User: The target is a nucleotidyltransferase from Cyanobacteriota: MSRDQQSIQDIWNAAQEILSFTAGMDYESLVSDRRTQVAVLYEILIIGEAANRLSPEFRSQRPTVPWKDIIGMRNIVVHQYDQVDTEVVWDVICQDIPELINLIQPLL

The starting binder is a nanobody: QLQLVESGGGLVQAGGSMRLSCAASGSSYYRVMGWHRQAPGKQRELVAAIDDGDTYYDDSVKGRFTISRDNTKNTVYLQMNSLKVEDTAVYYCARRPRLSRDWDYWGQGTQVTVSS

Predicted complex (target, then binder):
């Protein structure tokens, strides 16, 4: 497996972990579950770092994928370190993660 | 609970300027914020959007409108210069997640009327 392909697998796996960690949860459940909040933030960091490790060549061959936005997902973690904004985290879980899965799945 | 409240609309003569504000009651950072407008009998259209400092403008407003954001106030602005009668519309503030194409929160709108 190439280095770029391993990074794609890492993005996929992290996104799947987020879905697994939050399966069956509603917003109120997330607000009261700091362990899950921190676990989701960790996976978000992995997604951004793995996307950042992709070669420029790999990314340029796939210009319809919003690589900048995927890499920028790690910036969510920086904003959460001193206190967790559960509204942002919930939006990522419900809105961004499903779209990320759709974007990455063809690249596996 | 996220709420978006627009203000600053009203009546203005063609060639004039107006600034719209959109106050968010929750966190607006790391999200795409946008201004849409709907003229009578027309479909709602995206006018301008902003994320982390990157901006988008519809061709009809490029060079005349400027979107900006103040994260300390959770407020997004639309500066509208050189206004034309065809800019007359209800202007809506909206938000979408970073990777999704769907705008999921909308304000109630503010009327902008440009008279000749």
């Amino acid at each position: 497996m190439s280095r770029d392909q391993q990074s794609i697998q890492d993005i996929w796996n992290a996104a799947q972990e987020i879905l697994s960690f939050t399966a069956g949860m509603d917003y109120e459940s997330l607000v009261s579950d700091r362990r899950t909040q921190v676990a989701v933030l960790y996976e978000i960091l992995i997604i951004g770092e793995a996307a950042n490790r992709l070669s420029p060549e790999f990314r340029s061959q796939r210009p319809t994928v919003p690589w900048k936005d995927i890499i920028g997902m790690r910036n969510i973690v920086v904003h959460q370190y001193d206190q967790v904004d559960t509204e942002v985290v919930w939006d990522v879980i419900c809105q961004d993660i499903p779209e990320l899965i759709n974007l990455i799945q063809p690249l596996l | 609970q996220l709420q978006l409240v627009e203000s600053g609309g009203g009546l203005v003569q063609a060639g004039g300027s107006m600034r719209l504000s959109c106050a968010a009651s929750g966190s607006s950072y790391y999200r795409v914020m946008g201004w849409h407008r709907q003229a009578p009998g027309k479909q709602r259209e995206l006018v301008a959007a902003i994320d982390d400092g990157d901006t988008y403008y519809d061709d009809s407003v490029k060079g005349r409108f400027t979107i900006s954001r103040d994260n300390t106030k959770n407020t997004v602005y639309l500066q509208m210069n050189s206004l034309k009668v065809e800019d007359t519309a209800v202007y809506y503030c909206a938000r979408r997640p970073r990777l999704s194409r769907d705008w999921d929160y909308w304000g109630q709108g503010t009327q902008v009327t440009v008279s000749s």

Where do they meet?

Expert: On a mostly helical patch of the target, where acidic D69, D85, D91 and D96 accompany hydrophobic I70, I76, V88 and L100. Numbering runs sequentially along each chain, without an antibody scheme.

In the binder's CDR1, S27 hydrogen bonds to target D85, while Y29 and Y30 rest against target V88 and I76 respectively. Binder R31 and R95 form salt bridges with target D91. In CDR3, R98 pairs with target D69, and L99 nestles against target I70 and L100. In CDR2, D51 sits near the like charge of target D69.

All structures and binding changes here are computed predictions, with nothing measured at the bench.

User: What do S27T and Y30R do?

Expert: They are expected to reduce affinity. T27 loses the serine's hydrogen bond to target D85. R30 forms a salt bridge with that aspartate but gives up the ring's contact with target I76, so the new charge pair apparently cannot repay what is lost. The starting sequence remains the working design.

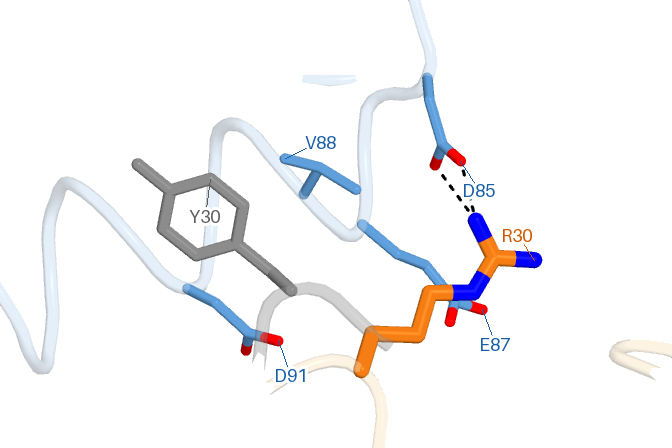
Y30R near target D85 and V88, with the old binder overlaid on the new pose, the old side chain gray, the new orange and target residues blue. Throughout, dashed lines are the polar contacts of just the one model drawn; the description keeps to bonds found in a majority of the models.

User: What about S27I and Y30K at the same positions?

Expert: This mutant is a predicted loss. It cannot be placed reliably on the target, so there is no telling what replaces the original contacts with target D85 and I76.

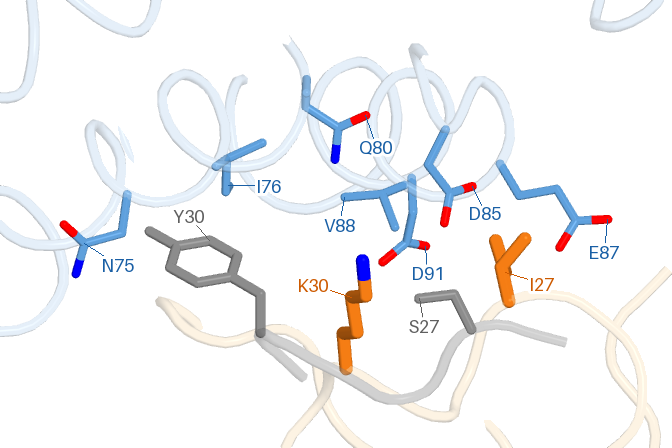
Y30K and S27I, with target I76, D85 and V88.

User: And V32P with R101K?

Expert: The pair is expected to enhance affinity and becomes the working design. Neither position, in CDR1 and CDR3 respectively, consistently touches the target before or after. Elsewhere, binder Y29 gains a hydrogen bond to target D85, binder P97 leaves target Q95, and binder L99 loses its backbone hydrogen bond to target D96. Proline may restrict the loop's shape, but the contacts do not explain the gain or single out either mutation.

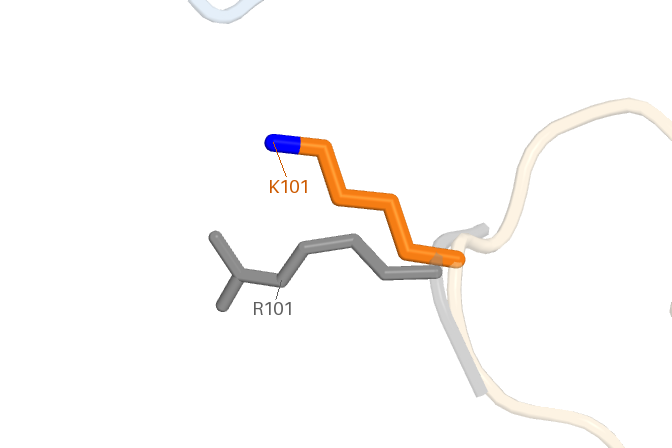
R101K, with the old binder overlaid on the new pose and no target residue near enough to draw.

User: How does R98Y with K101S compare with that?

Expert: It brings a large predicted loss. Y98 lies against target M73, I76 and D96, but the arginine's salt bridge to target D69 disappears, and binder Y29 leaves target V88. Position 101 still has no stable contact. Removing positive charge at both positions may be costly against such an acidic surface.

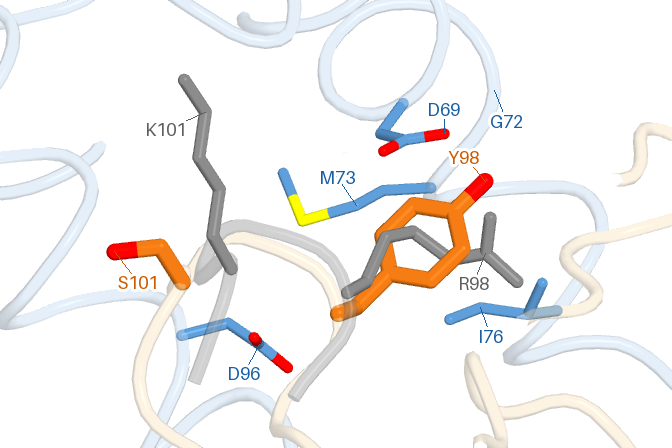
R98Y and K101S, with target D69, M73, I76 and D96.

User: What happens with Y30H and D51Y?

Expert: Predicted affinity is about unchanged, so the working design stays. H30 keeps the tyrosine's contact with target V88 but not I76. Y51 removes the negative charge beside target D69 and only grazes that residue. Salt bridges also rearrange, with binder R98 replacing R95 at target D91, so gains and losses may cancel.

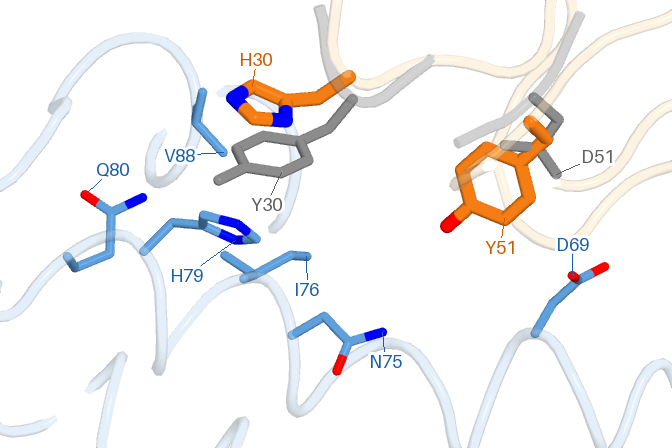
Y30H and D51Y, with target D69, I76 and V88.

User: What about Y29H and L99V?

Expert: These are expected to reduce affinity sharply. H29 loses the tyrosine's hydrogen bond to target D85 and its contact with target V88. V99 still reaches target I70 and L100, but no longer D69 or M73. The shorter valine may fill this hydrophobic site less well, though either mutation could be responsible.

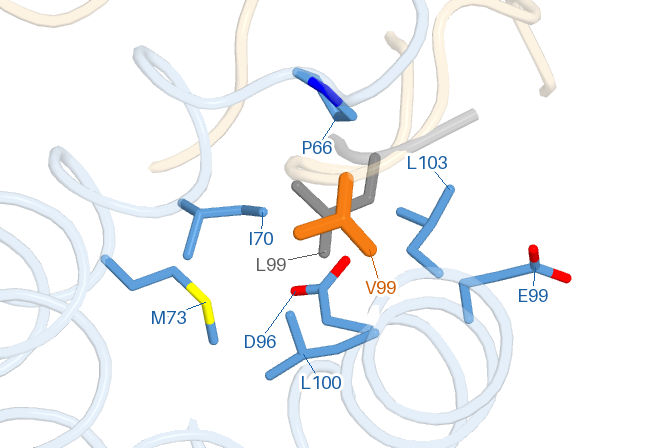
L99V among target I70, M73, L100 and L103.

User: And Y30S with R31G?

Expert: The result is a predicted loss. S30 leaves target I76 and just brushes target V88, while glycine removes the salt bridges that R31 makes with target D91 and D96. The binder shifts on the target, suggesting that these larger side chains help hold CDR1 in place.

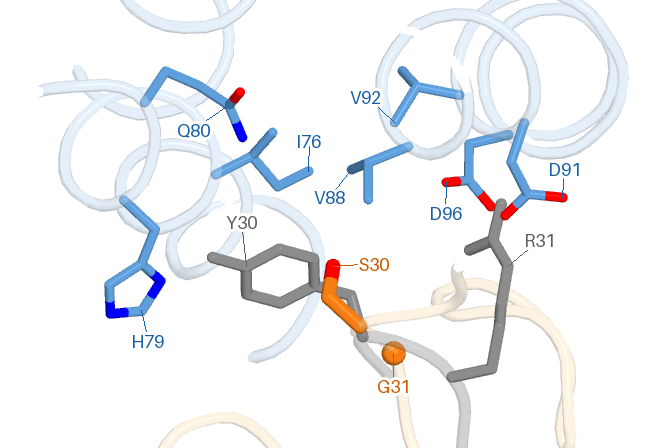
Y30S and R31G, with target I76, V88, D91 and D96.

User: How does D54E with R98Y fare?

Expert: It is expected to reduce affinity. In CDR2, E54 keeps the aspartate's charge yet loses its salt bridge to target K68, so side chain length may matter there. Y98 spreads across target G72, M73 and I76 but cannot form the arginine's charge pair with target D69.

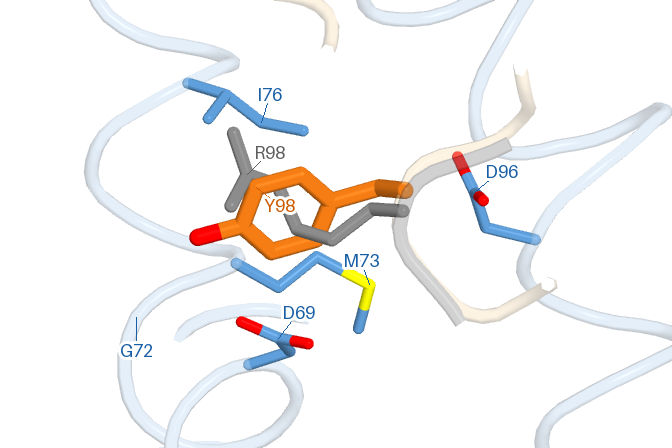
R98Y beside target D69, G72, M73 and I76.

User: What do Y29A and R31M give?

Expert: A predicted loss. Alanine drops the tyrosine's contacts with target D85 and V88, and M31 trades salt bridges with target D91 and D96 for contact with target I76. New backbone hydrogen bonds from binder Q1 and L2 to target E87 do not appear to compensate.

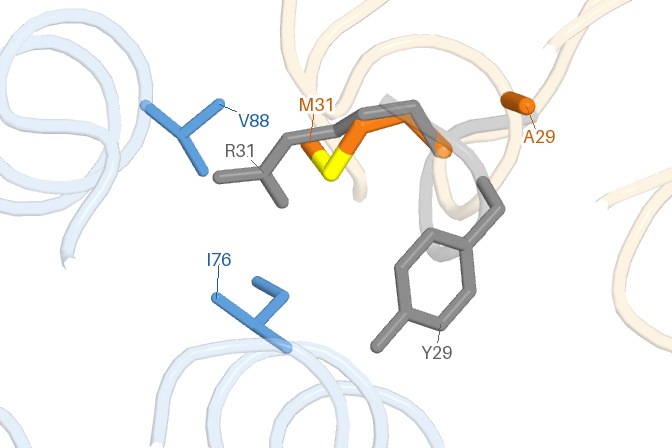
R31M and Y29A, with target I76 and V88 and the old binder overlaid on the new pose.

User: Suppose D51E accompanies R98Y?

Expert: That mutant is expected to reduce affinity. E51 still places a negative charge near target D69, while Y98 touches that aspartate without a salt bridge. The likely repulsion therefore remains as an attraction is removed. Binder Y30 also exchanges its contact with target V88 for a hydrogen bond to target H79.

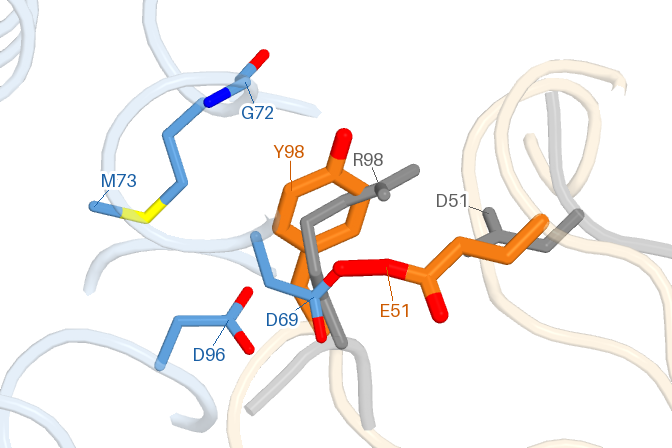
R98Y and D51E, with target D69, M73 and D96.

User: And Y30F with R98L?

Expert: Little change in affinity is predicted, and the pair is not kept. F30 retains contact with target I76, though not V88. L98 stays against target D69 without the salt bridge and adds a backbone hydrogen bond to target D96. That bridge thus seems dispensable here, so its removal alone may not explain the R98Y mutants.

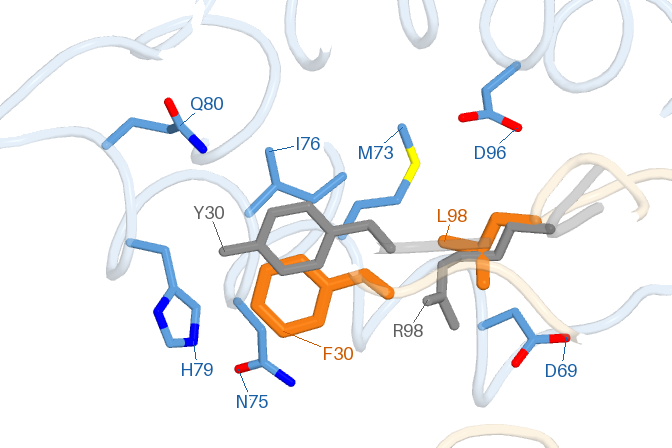
Y30F and R98L, with target D69, I76 and D96.

User: What about pairing S27T with Y30K?

Expert: This gives a predicted loss. T27 lacks the serine's hydrogen bond to target D85 and only skims target E87. K30 finds no lasting partner, whereas tyrosine covers target I76 and V88. That nonpolar patch probably suits a ring better than a flexible, charged chain, despite the acids nearby.

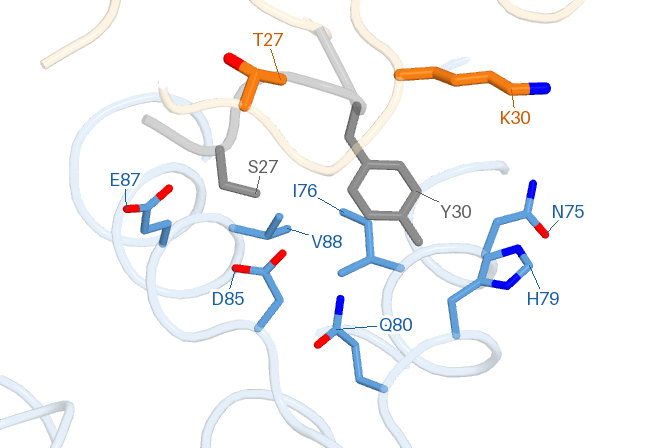
Y30K and S27T, with target I76, D85, E87 and V88.

User: How do G26Y and S28I fare?

Expert: They bring a predicted gain, and both enter the working design. In CDR1, Y26 leans against target E87, which glycine hardly reaches, while position 28 has no persistent contact either way. Binder Y30 gains a hydrogen bond to target D96 as binder Y29 loses its own to target D85. The benefit could come from the added ring or from an adjusted loop.

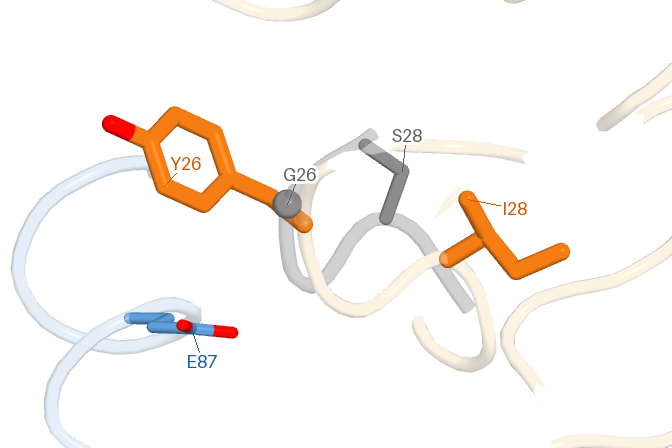
G26Y and S28I, with target E87.

User: What do S27Y and L99M do to that design?

Expert: They are expected to reduce affinity greatly. Y27 lies against target D85 and V88 but forfeits the serine's hydrogen bond. M99 keeps target I70 and L103 and adds M73, while losing target D69 and L100. Leucine's branched shape may fit better, although its effect cannot be separated from the change at binder position 27.

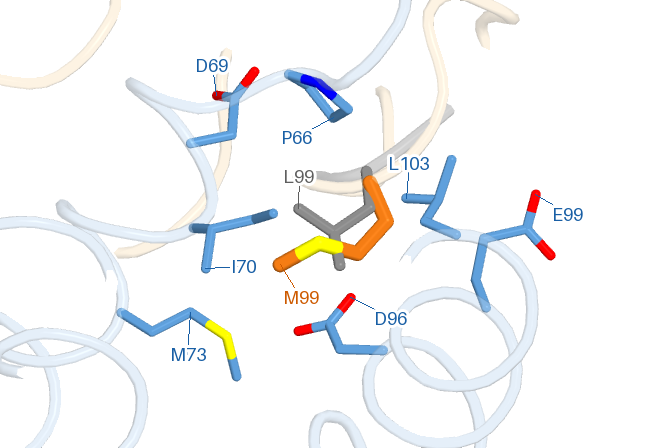
L99M among target I70, M73, E99 and L103.

User: And Y26F with D51N?

Expert: This pair is expected to enhance affinity, and the working design takes both. N51 hydrogen bonds to target D69, where aspartate sets one negative charge beside another. F26 gives up the contact with target E87. Hydrogen bonds also appear from binder Y29, D52 and R98 to target D85, N75 and the D69 backbone, respectively. Turning repulsion into a hydrogen bond is a plausible cause, but no mutant isolates D51N.

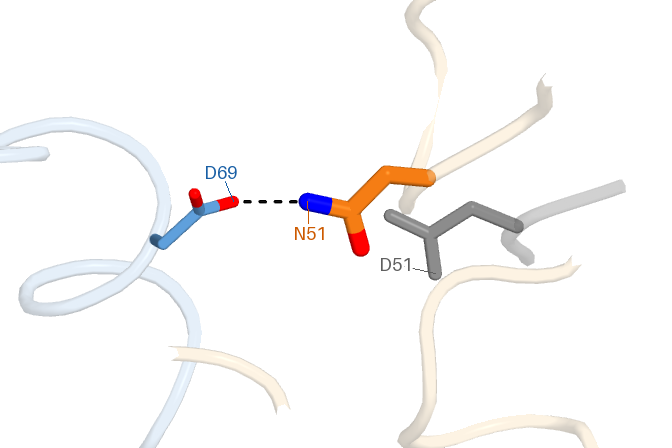
D51N beside target D69.

User: What happens with D52Q and D54Q?

Expert: A loss is predicted. Q52 touches target G72 in place of the hydrogen bond to target N75, and Q54 retains only a glancing contact with target K68 instead of a salt bridge. These CDR2 aspartates have suitable partners, which may be why neutralizing them does not help.

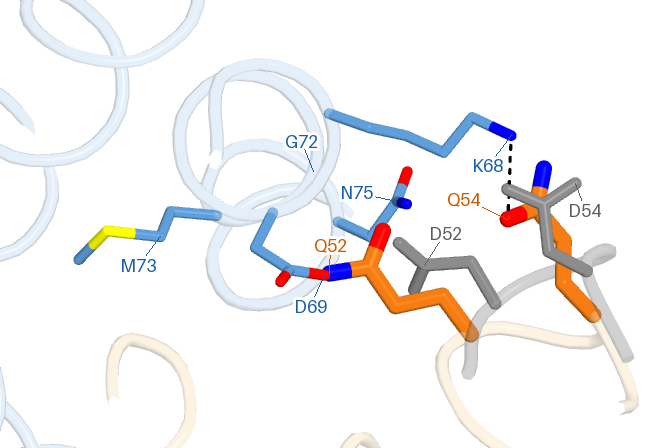
D52Q and D54Q, with target K68, G72 and N75.

User: What about Y56T with R98Y?

Expert: The mutations are expected to reduce affinity. Position 56 in CDR2 has no regular target contact in either form. Y98 adds contact with target I76 and hydrogen bonds to target G72 and D96, but loses the arginine's bond to the target D69 backbone. Meanwhile, binder S27 and Y29 both let go of target D85, so accommodating the ring may come at CDR1's expense.

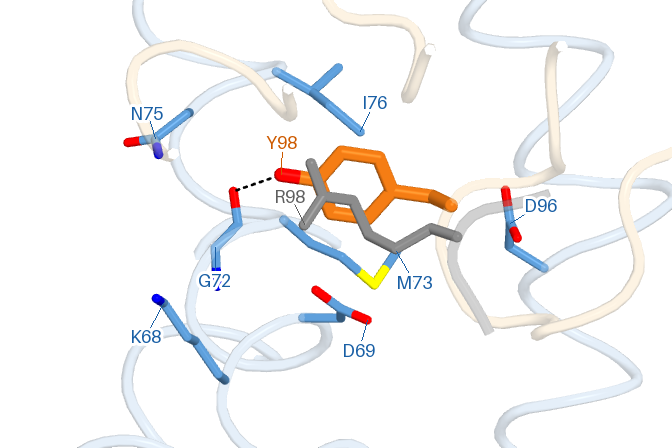
R98Y, with target D69, G72, I76 and D96.

User: Which design comes out best overall?

Expert: The one carrying G26F, S28I, V32P, D51N and R101K relative to the start. It shows a large predicted gain, with moderate confidence in the modelled interface.

Its sequence is: QLQLVESGGGLVQAGGSMRLSCAASFSIYYRPMGWHRQAPGKQRELVAAINDGDTYYDDSVKGRFTISRDNTKNTVYLQMNSLKVEDTAVYYCARRPRLSKDWDYWGQGTQVTVSS

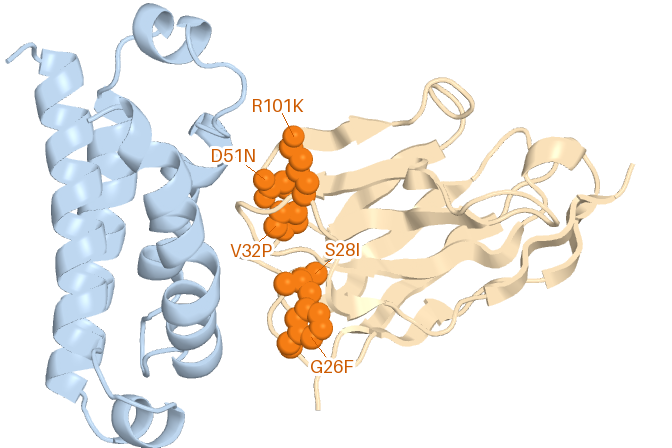
The whole final complex, with the target pale blue, the binder pale orange and side chains that differ from the start as orange spheres.

User: So what does this target want from a binder?

Expert: The predictions favor hydrophobic contacts flanked by well-placed polar partners, though paired mutations make each preference an inference. Binder L99 sits against target I70, L100 and L103. Binder Y30 covers target M73, I76, V88 and V92 and hydrogen bonds to target D96; phenylalanine and histidine also appear tolerated there.

Around these, the predictions favor binder S27 and Y29 for hydrogen bonds to target D85, and binder R31 and R95 for salt bridges to target D91. In CDR2, they favor neutral N51 facing target D69, with D52 and D54 kept for target N75 and K68. Binder position 98 suits arginine, with leucine apparently tolerated. Binder F26, I28, P32 and K101 arrive with predicted gains but make no consistent contacts.

The changes to avoid, going by the predicted losses, are valine or methionine at binder position 99, tyrosine at 98, a small or positively charged residue at 30, and replacements that strip S27, Y29, R31, D52 or D54 of their polar contacts.